Scientist: A tyrosine stands out from a helix of our target, a Pedobacter response regulator, possibly just one domain of it. The target sequence is: MRKEIFLIDDDEYSLFINREIIAEHTDLPIKCFNSGIRGLEYLQSEQSVEQVLLFLDLNMPQMNGWEVLEAISSLDTKTGIQVYILSSSVDIKDQLRAQDHNLVKEYILKPLESEVAKNILT

The starting binder is a nanobody, numbered sequentially along its chain: QVQLVESGGGSVQAGGSLRLSCAASGVISSISIMGWFRQAPGKQREFVAAINWSRGTTYYADSVKGRFTITRDNAKNTMYLQMDSLKPEDTAVYYCNAFARDARGIGNSYWGQGTQVTVSS

In silico complex, binder last:
Amino acid sequence: MRKEIFLIDDDEYSLFINREIIAEHTDLPIKCFNSGIRGLEYLQSEQSVEQVLLFLDLNMPQMNGWEVLEAISSLDTKTGIQVYILSSSVDIKDQLRAQDHNLVKEYILKPLESEVAKNILT
Amino acid sequence: QVQLVESGGGSVQAGGSLRLSCAASGVISSISIMGWFRQAPGKQREFVAAINWSRGTTYYADSVKGRFTITRDNAKNTMYLQMDSLKPEDTAVYYCNAFARDARGIGNSYWGQGTQVTVSS
């Protein structure tokens, strides 16, 4: 089974930090996308990945994290996608919306803690 | 607590070079990632480059790839930014950032005071 980790966040420093934290706890391939559009284009074109763990930021220009989730829900793909929202937003409406979404496994407040990454990846 | 001091800023003609330094002090064993940011007048602060302190892996913003090089000297607890082929649009205050984690992995971000870089056409 080919399993990969995707990070989507327009904040390049957050992408790098979170990638490095995740890499401490796994040897799985990690792919980083600095926009929702780029992440979606890759998911639509990639045929060999069977499972994706997606760490997804909410507040992004052009295509926000909720729009990415809606697009993922509509993908015609055999890839199993599990979403971990990784966001600075403390808005209770965001947290409740995430709780109600079928693809979302967890709402994680930034910064990603090493113990949280360990628990997800092991 | 981590304290950061930038140095090496100045004025240079387009096409020139500058080398910035960021010296870290305090609880430096907790530093996991360091980075450079910049802010031009009237603009938001933007990411420039980052380095993983222990592993040495690097990441660059597209606007500086191939022109800027981030390095570290762990013995001196100092990060460097070599800036070559400078352009007027590189004019900004450059800030050093350290992302440090405690024993539980809880992270905090620390900023330096900034150093001015001015590139004349």

How do the two meet?

Colleague: That tyrosine, the target's Tyr13, lies against binder residues Ile33, Phe37, Phe47, Ala50 and Asn97. Nearby, the target offers hydrophobic Phe16 and Ile17 and acidic Glu12, Glu20 and Glu24. All structures and outcomes here are computed rather than measured, so real binding may differ.

Scientist: Does Phe99Gln + Gly105Asp, in the binder's CDR3, compromise recognition of the target?

Colleague: No, predicted recognition improves, and this variant becomes the running best. Phe99 lay against the target's Ile17 and Pro111, whereas Gln99 meets Tyr13 and Ile17. Gly105 only grazed the target's Glu113 and Ser114, and Asp105 makes no lasting contact. Glutamine may suit the partly polar tyrosine, but neither mutation can be credited alone.

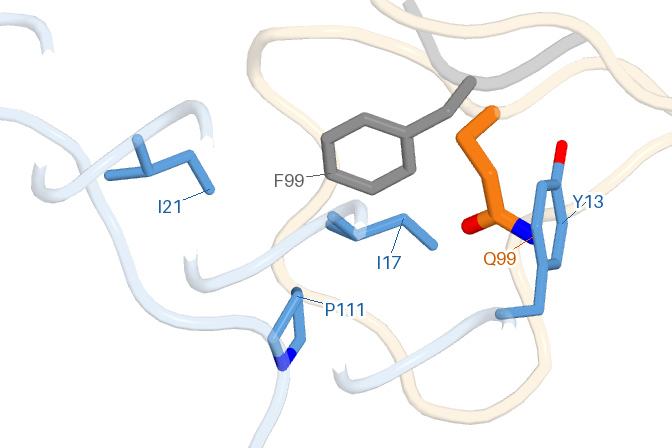
Phe99Gln beside the target's Tyr13, Ile17, Ile21 and Pro111, with the old side chain gray, the new one orange and target residues blue. Only one of the repeated predictions is pictured each time, with dashes for its possible hydrogen bonds; the text counts only contacts that most of the models share.

Scientist: Does Ile33Thr + Asp105Val cost us anything in binding?

Colleague: Yes, predicted binding drops, so we keep the running best. In CDR1, Ile33 spans the target's Tyr13, Phe16, Ile17 and Glu20, and the smaller, more polar threonine no longer reaches Glu20. Position 105 has no firm contact either way, making Thr33 the likelier cause.

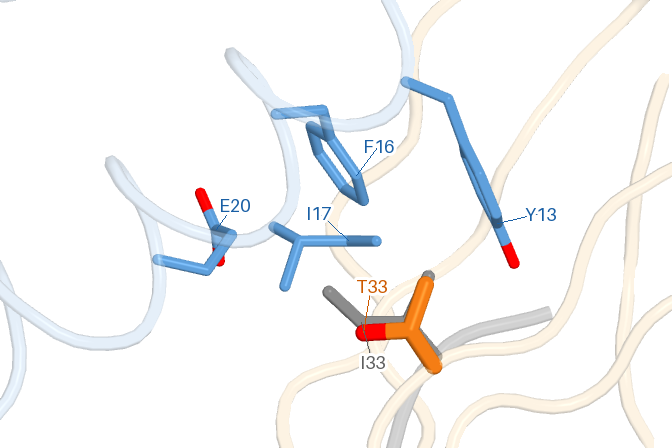
Ile33Thr with the target's Tyr13, Phe16, Ile17 and Glu20.

Scientist: What consequence does Tyr59Asn, in CDR2, have?

Colleague: Essentially none for predicted binding, and the running best stays. Tyr59 hydrogen-bonds to the target's Glu12 and rests on Phe16. Asparagine keeps only Phe16, while the binder's Asp105 picks up the target's Ser114. The Glu12 bond appears dispensable.

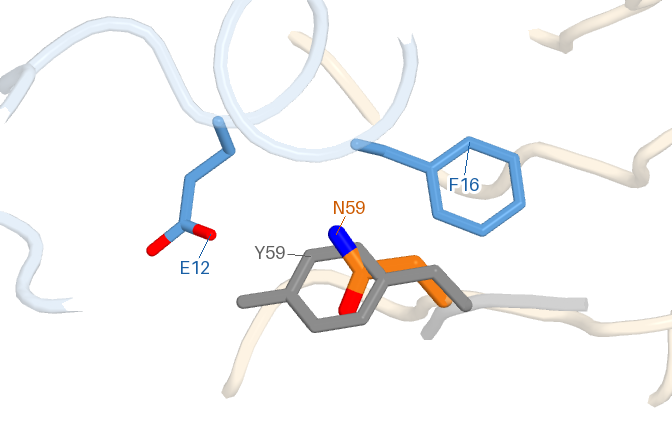
Tyr59Asn with the target's Glu12 and Phe16.

Scientist: How would Gly35Lys + Ala50Val change the interaction?

Colleague: It is predicted to weaken it greatly, leaving no reliable binding pose. Gly35 in CDR1 just brushes the target's Tyr13, and Ala50 in CDR2 fits against Tyr13 and Phe16. Larger side chains plausibly crowd those rings, and burying a lysine's charge would be costly.

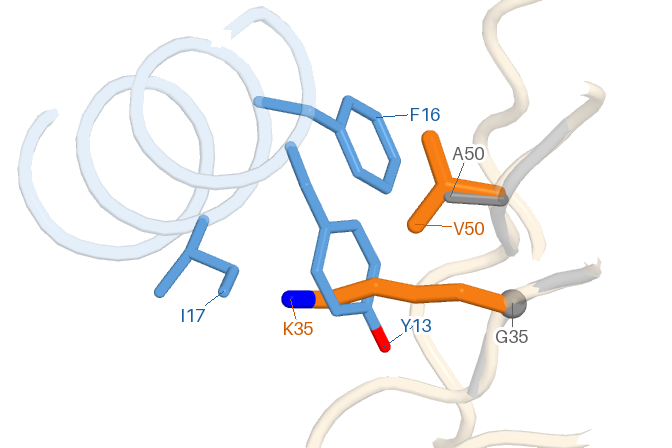
Gly35Lys + Ala50Val, laid onto the earlier pose, with the target's Tyr13, Phe16 and Ile17.

Scientist: Rate Ile33Trp as a modification.

Colleague: Very harmful, by the prediction. Isoleucine nestles among the target's Tyr13, Phe16, Ile17 and Glu20, but with tryptophan the binder finds no convincing placement. The broad, rigid indole is probably too large for that space.

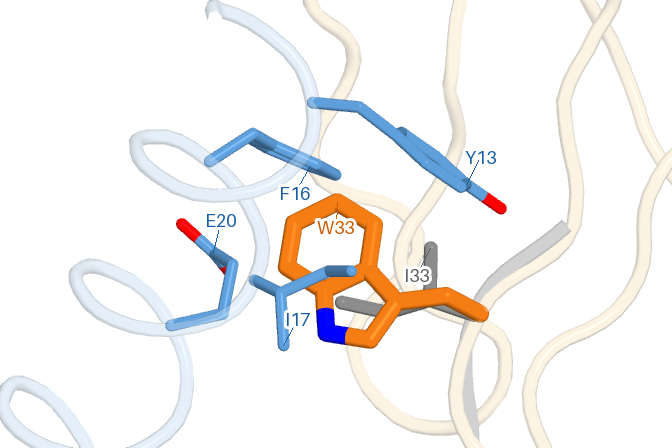
Ile33Trp, laid onto the earlier pose, with the target's Tyr13, Phe16, Ile17 and Glu20.

Scientist: Does Asn52Gly + Asp105Asn compromise recognition?

Colleague: Yes, predicted recognition suffers badly, and the pose becomes uncertain. Asn52 in CDR2 hydrogen-bonds to the target's Glu20, while Asp105 holds nothing steadily. Glycine removes that amide and may loosen the loop, so I suspect it more, though the mutations come together.

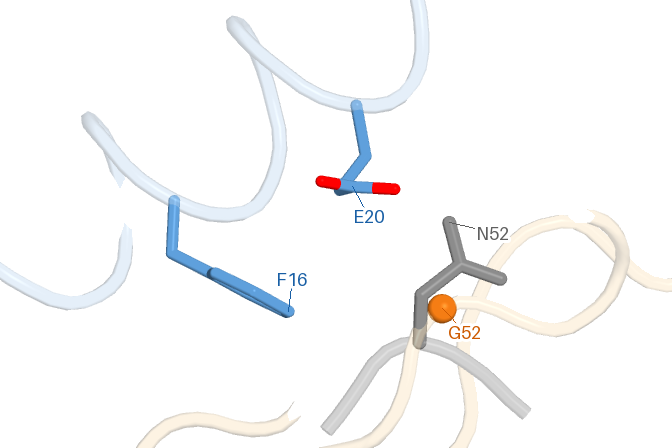
Asn52Gly with the target's Phe16 and Glu20.

Scientist: Is there a cost to Thr57Ser + Ile106Leu?

Colleague: No, it gains predicted binding and becomes the running best. Ser57 in CDR2 keeps threonine's hydrogen bond to the target's Glu20, and position 106 in CDR3 has no stable contact before or after. Framework Asp62 even approaches the target's like-charged Glu12, so the contacts don't explain the gain.

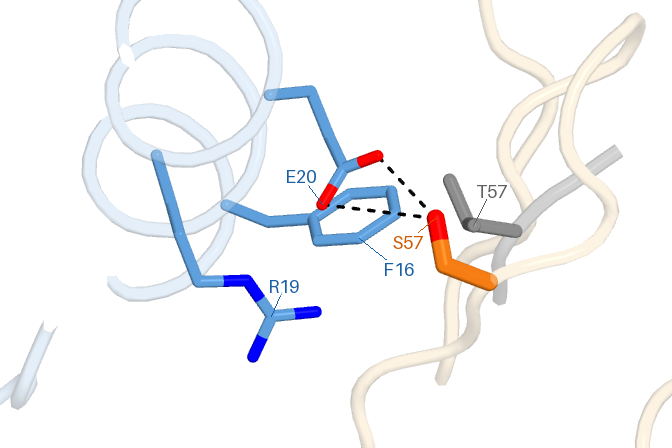
Thr57Ser with the target's Phe16, Arg19 and Glu20.

Scientist: What does Ala50Tyr + Tyr59Glu do to binding?

Colleague: Predicted binding becomes much weaker, with no trustworthy pose. Tyrosine adds a whole ring where alanine fitted against the target's Tyr13 and Phe16. Glutamate puts a negative charge where Tyr59 touched the target's Glu12. Crowding, repulsion or both could be responsible.

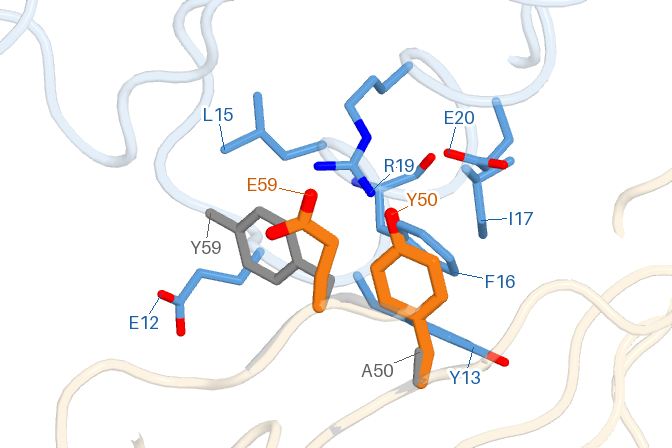
Ala50Tyr + Tyr59Glu, laid onto the earlier pose, with target residues including Glu12, Tyr13 and Phe16.

Scientist: How would Tyr59Ala change the interaction?

Colleague: It likely wouldn't, by the prediction, so the running best stands. Alanine gives up the target's Glu12 but still touches Phe16, and the binder's Arg55 moves near the target's similarly positive Arg19. As with asparagine, the ring seems unnecessary.

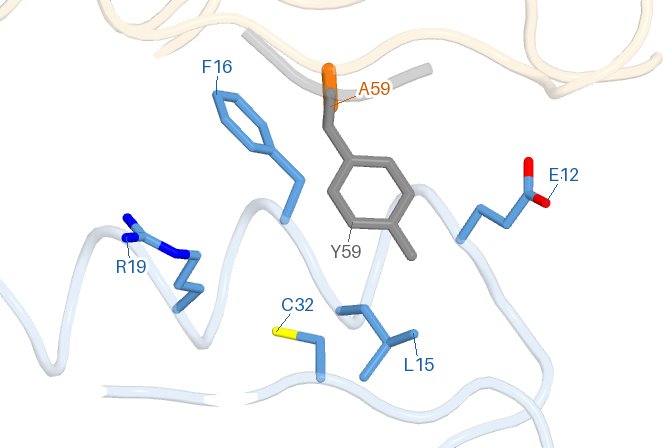
Tyr59Ala with the target's Glu12, Leu15, Phe16, Arg19 and Cys32.

Scientist: How do you rate Gly35Ala + Ala50Tyr?

Colleague: Most likely very harmful to predicted binding. Ala35 touches the target's Phe16, where glycine skimmed Tyr13. Tyr50 still meets Tyr13 and Phe16, but the binder sits in a different pose. The added bulk seemingly forces it to shift.

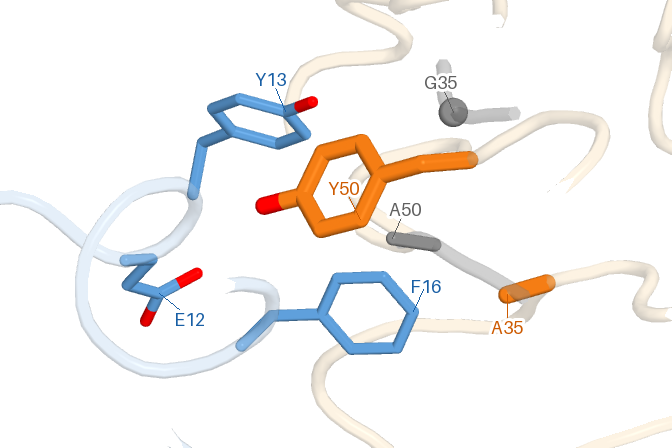
Gly35Ala + Ala50Tyr with the target's Glu12, Tyr13 and Phe16.

Scientist: Does Asn97Trp, in CDR3, compromise recognition?

Colleague: Yes, predicted recognition is poorer. Tryptophan still touches the target's Tyr13 but loses asparagine's hydrogen bond to it, and the binder's Ile33 comes away from Tyr13, Ile17 and Glu20. The binder's Tyr59 gains the target's Leu15 and Cys32, and Asp62 gains a backbone hydrogen bond with Glu12, but these apparently don't compensate.

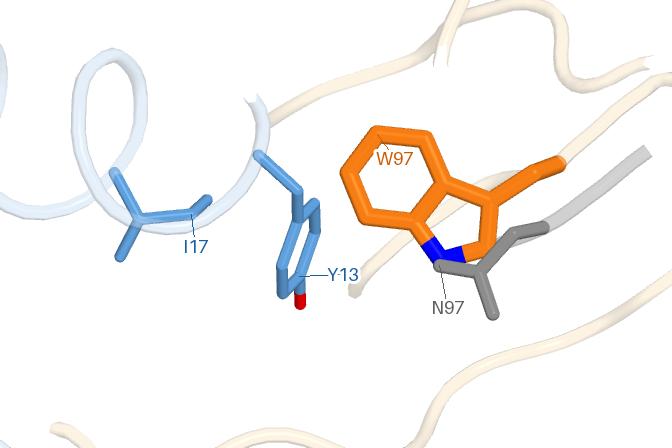
Asn97Trp with the target's Tyr13 and Ile17.

Scientist: Does Tyr59Leu cost us anything?

Colleague: Yes, predicted binding falls, although leucine keeps contact with the target's Glu12 and Phe16. The binder's Asp62 leaves Glu12 and its Arg55 nears Arg19, but that repulsion also appears with alanine, which is tolerated. The contacts offer no clear explanation.

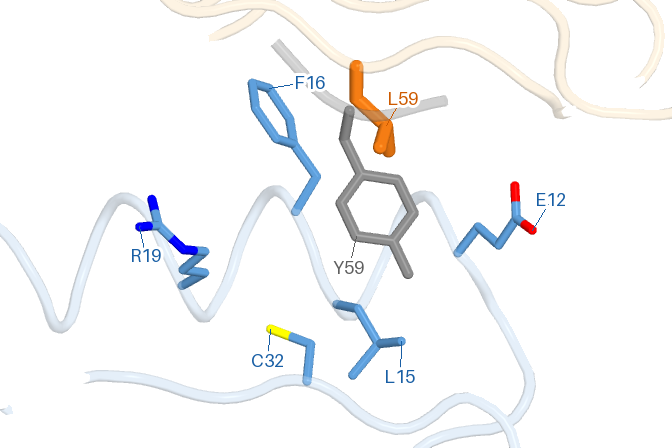
Tyr59Leu with the target's Glu12, Leu15, Phe16, Arg19 and Cys32.

Scientist: What is the consequence of Asp105Glu?

Colleague: Predicted binding is about the same, and we keep the running best. There, Asp105 hydrogen-bonds to the backbone of the target's Ser114, whereas the longer glutamate makes no persistent contact. That bond comes and goes between designs and probably contributes little.

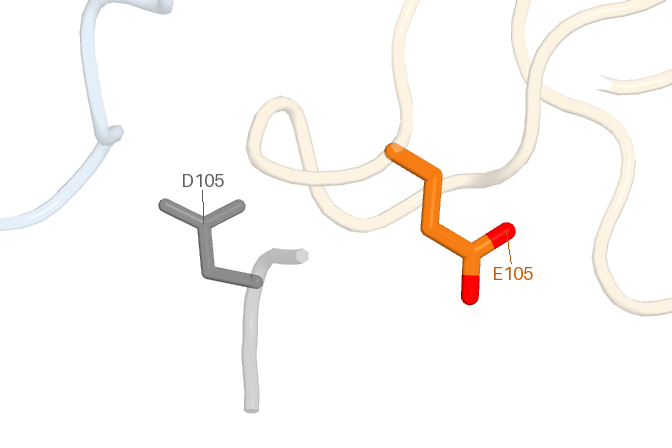
Asp105Glu, with the old binder laid onto the new pose and no target residue close enough to draw.

Scientist: How would Ser32Phe, in CDR1, change the interaction?

Colleague: It is expected to strengthen it, and this becomes the running best. Serine had no regular contact, while phenylalanine lies against the target's Glu20 and Ile21. The ring probably extends the interface by covering the isoleucine and the glutamate's carbon chain.

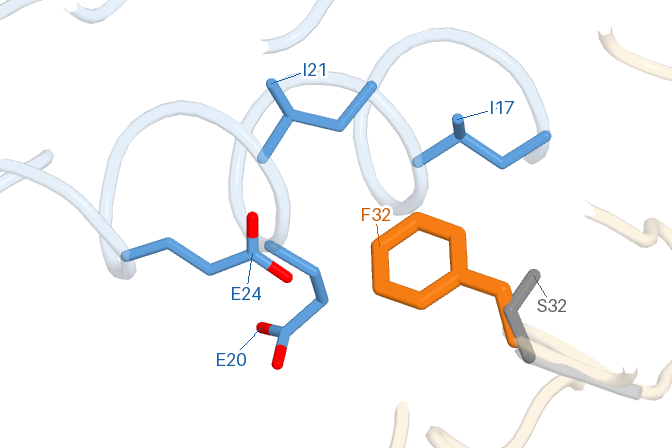
Ser32Phe with the target's Ile17, Glu20, Ile21 and Glu24.

Scientist: Rate Gly35Phe + Arg55Glu.

Colleague: Strongly harmful, according to the prediction. Phe35 presses on the target's Tyr13 and Ile17, while the binder's Ile33, Phe47 and Ala50 all lose Tyr13. In CDR2, Glu55 forfeits arginine's salt bridge to the target's Glu20. The binder's Gln99 gains a hydrogen bond to Tyr13 and Leu106 reaches Pro111, but crowding, charge reversal or both seem to outweigh that.

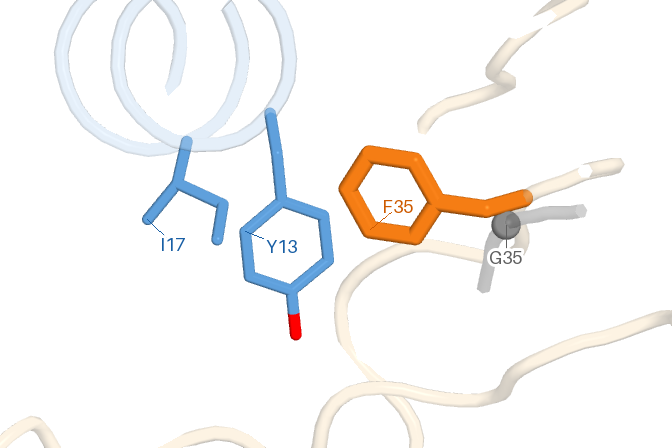
Gly35Phe with the target's Tyr13 and Ile17.

Scientist: Which design is best overall?

Colleague: The one carrying Ser32Phe + Thr57Ser + Phe99Gln + Gly105Asp + Ile106Leu. It is predicted to bind far better than the start, with a confidently modelled interface. Its sequence is: QVQLVESGGGSVQAGGSLRLSCAASGVISSIFIMGWFRQAPGKQREFVAAINWSRGSTYYADSVKGRFTITRDNAKNTMYLQMDSLKPEDTAVYYCNAQARDARDLGNSYWGQGTQVTVSS

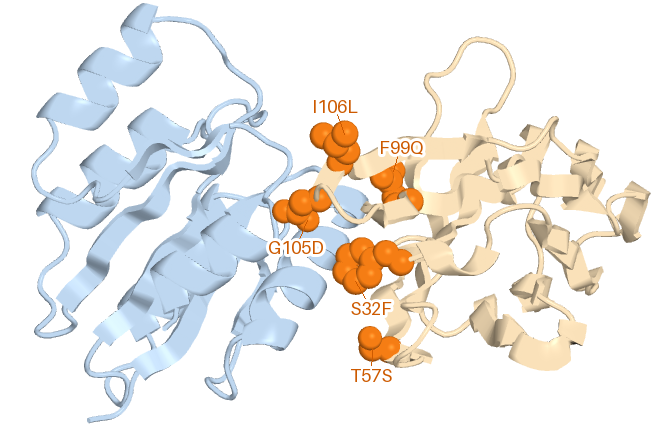
The final complex, with the target pale blue, the binder pale orange and side chains that differ from the start as orange spheres.

Scientist: So what does this target want from a binder?

Colleague: The predictions favor a snug pocket around the target's Tyr13, with Phe16 and Ile17 covered alongside. On the binder, that means medium-sized, hydrophobic Ile33, framework Phe37 and Phe47, hydrogen-bonding Asn97, Gln99 beside it, and tiny Gly35 and Ala50. Every variant enlarging 35 or 50 fares much worse, though each carries two mutations.

They also favor hydrogen-bond donors and positive charge facing the target's acids: Asn52, Ser57 and Arg55 at Glu20, and Arg101 at Glu24. Bulk pays at the edge, where Phe32 covers the target's Ile21. The binder's position 59 tolerates alanine or asparagine, and 105 accepts either acid.

The changes to avoid are tryptophan at 33 or 97, leucine at 59 and, less certainly, shrinking Ile33 or removing Glu20's partners.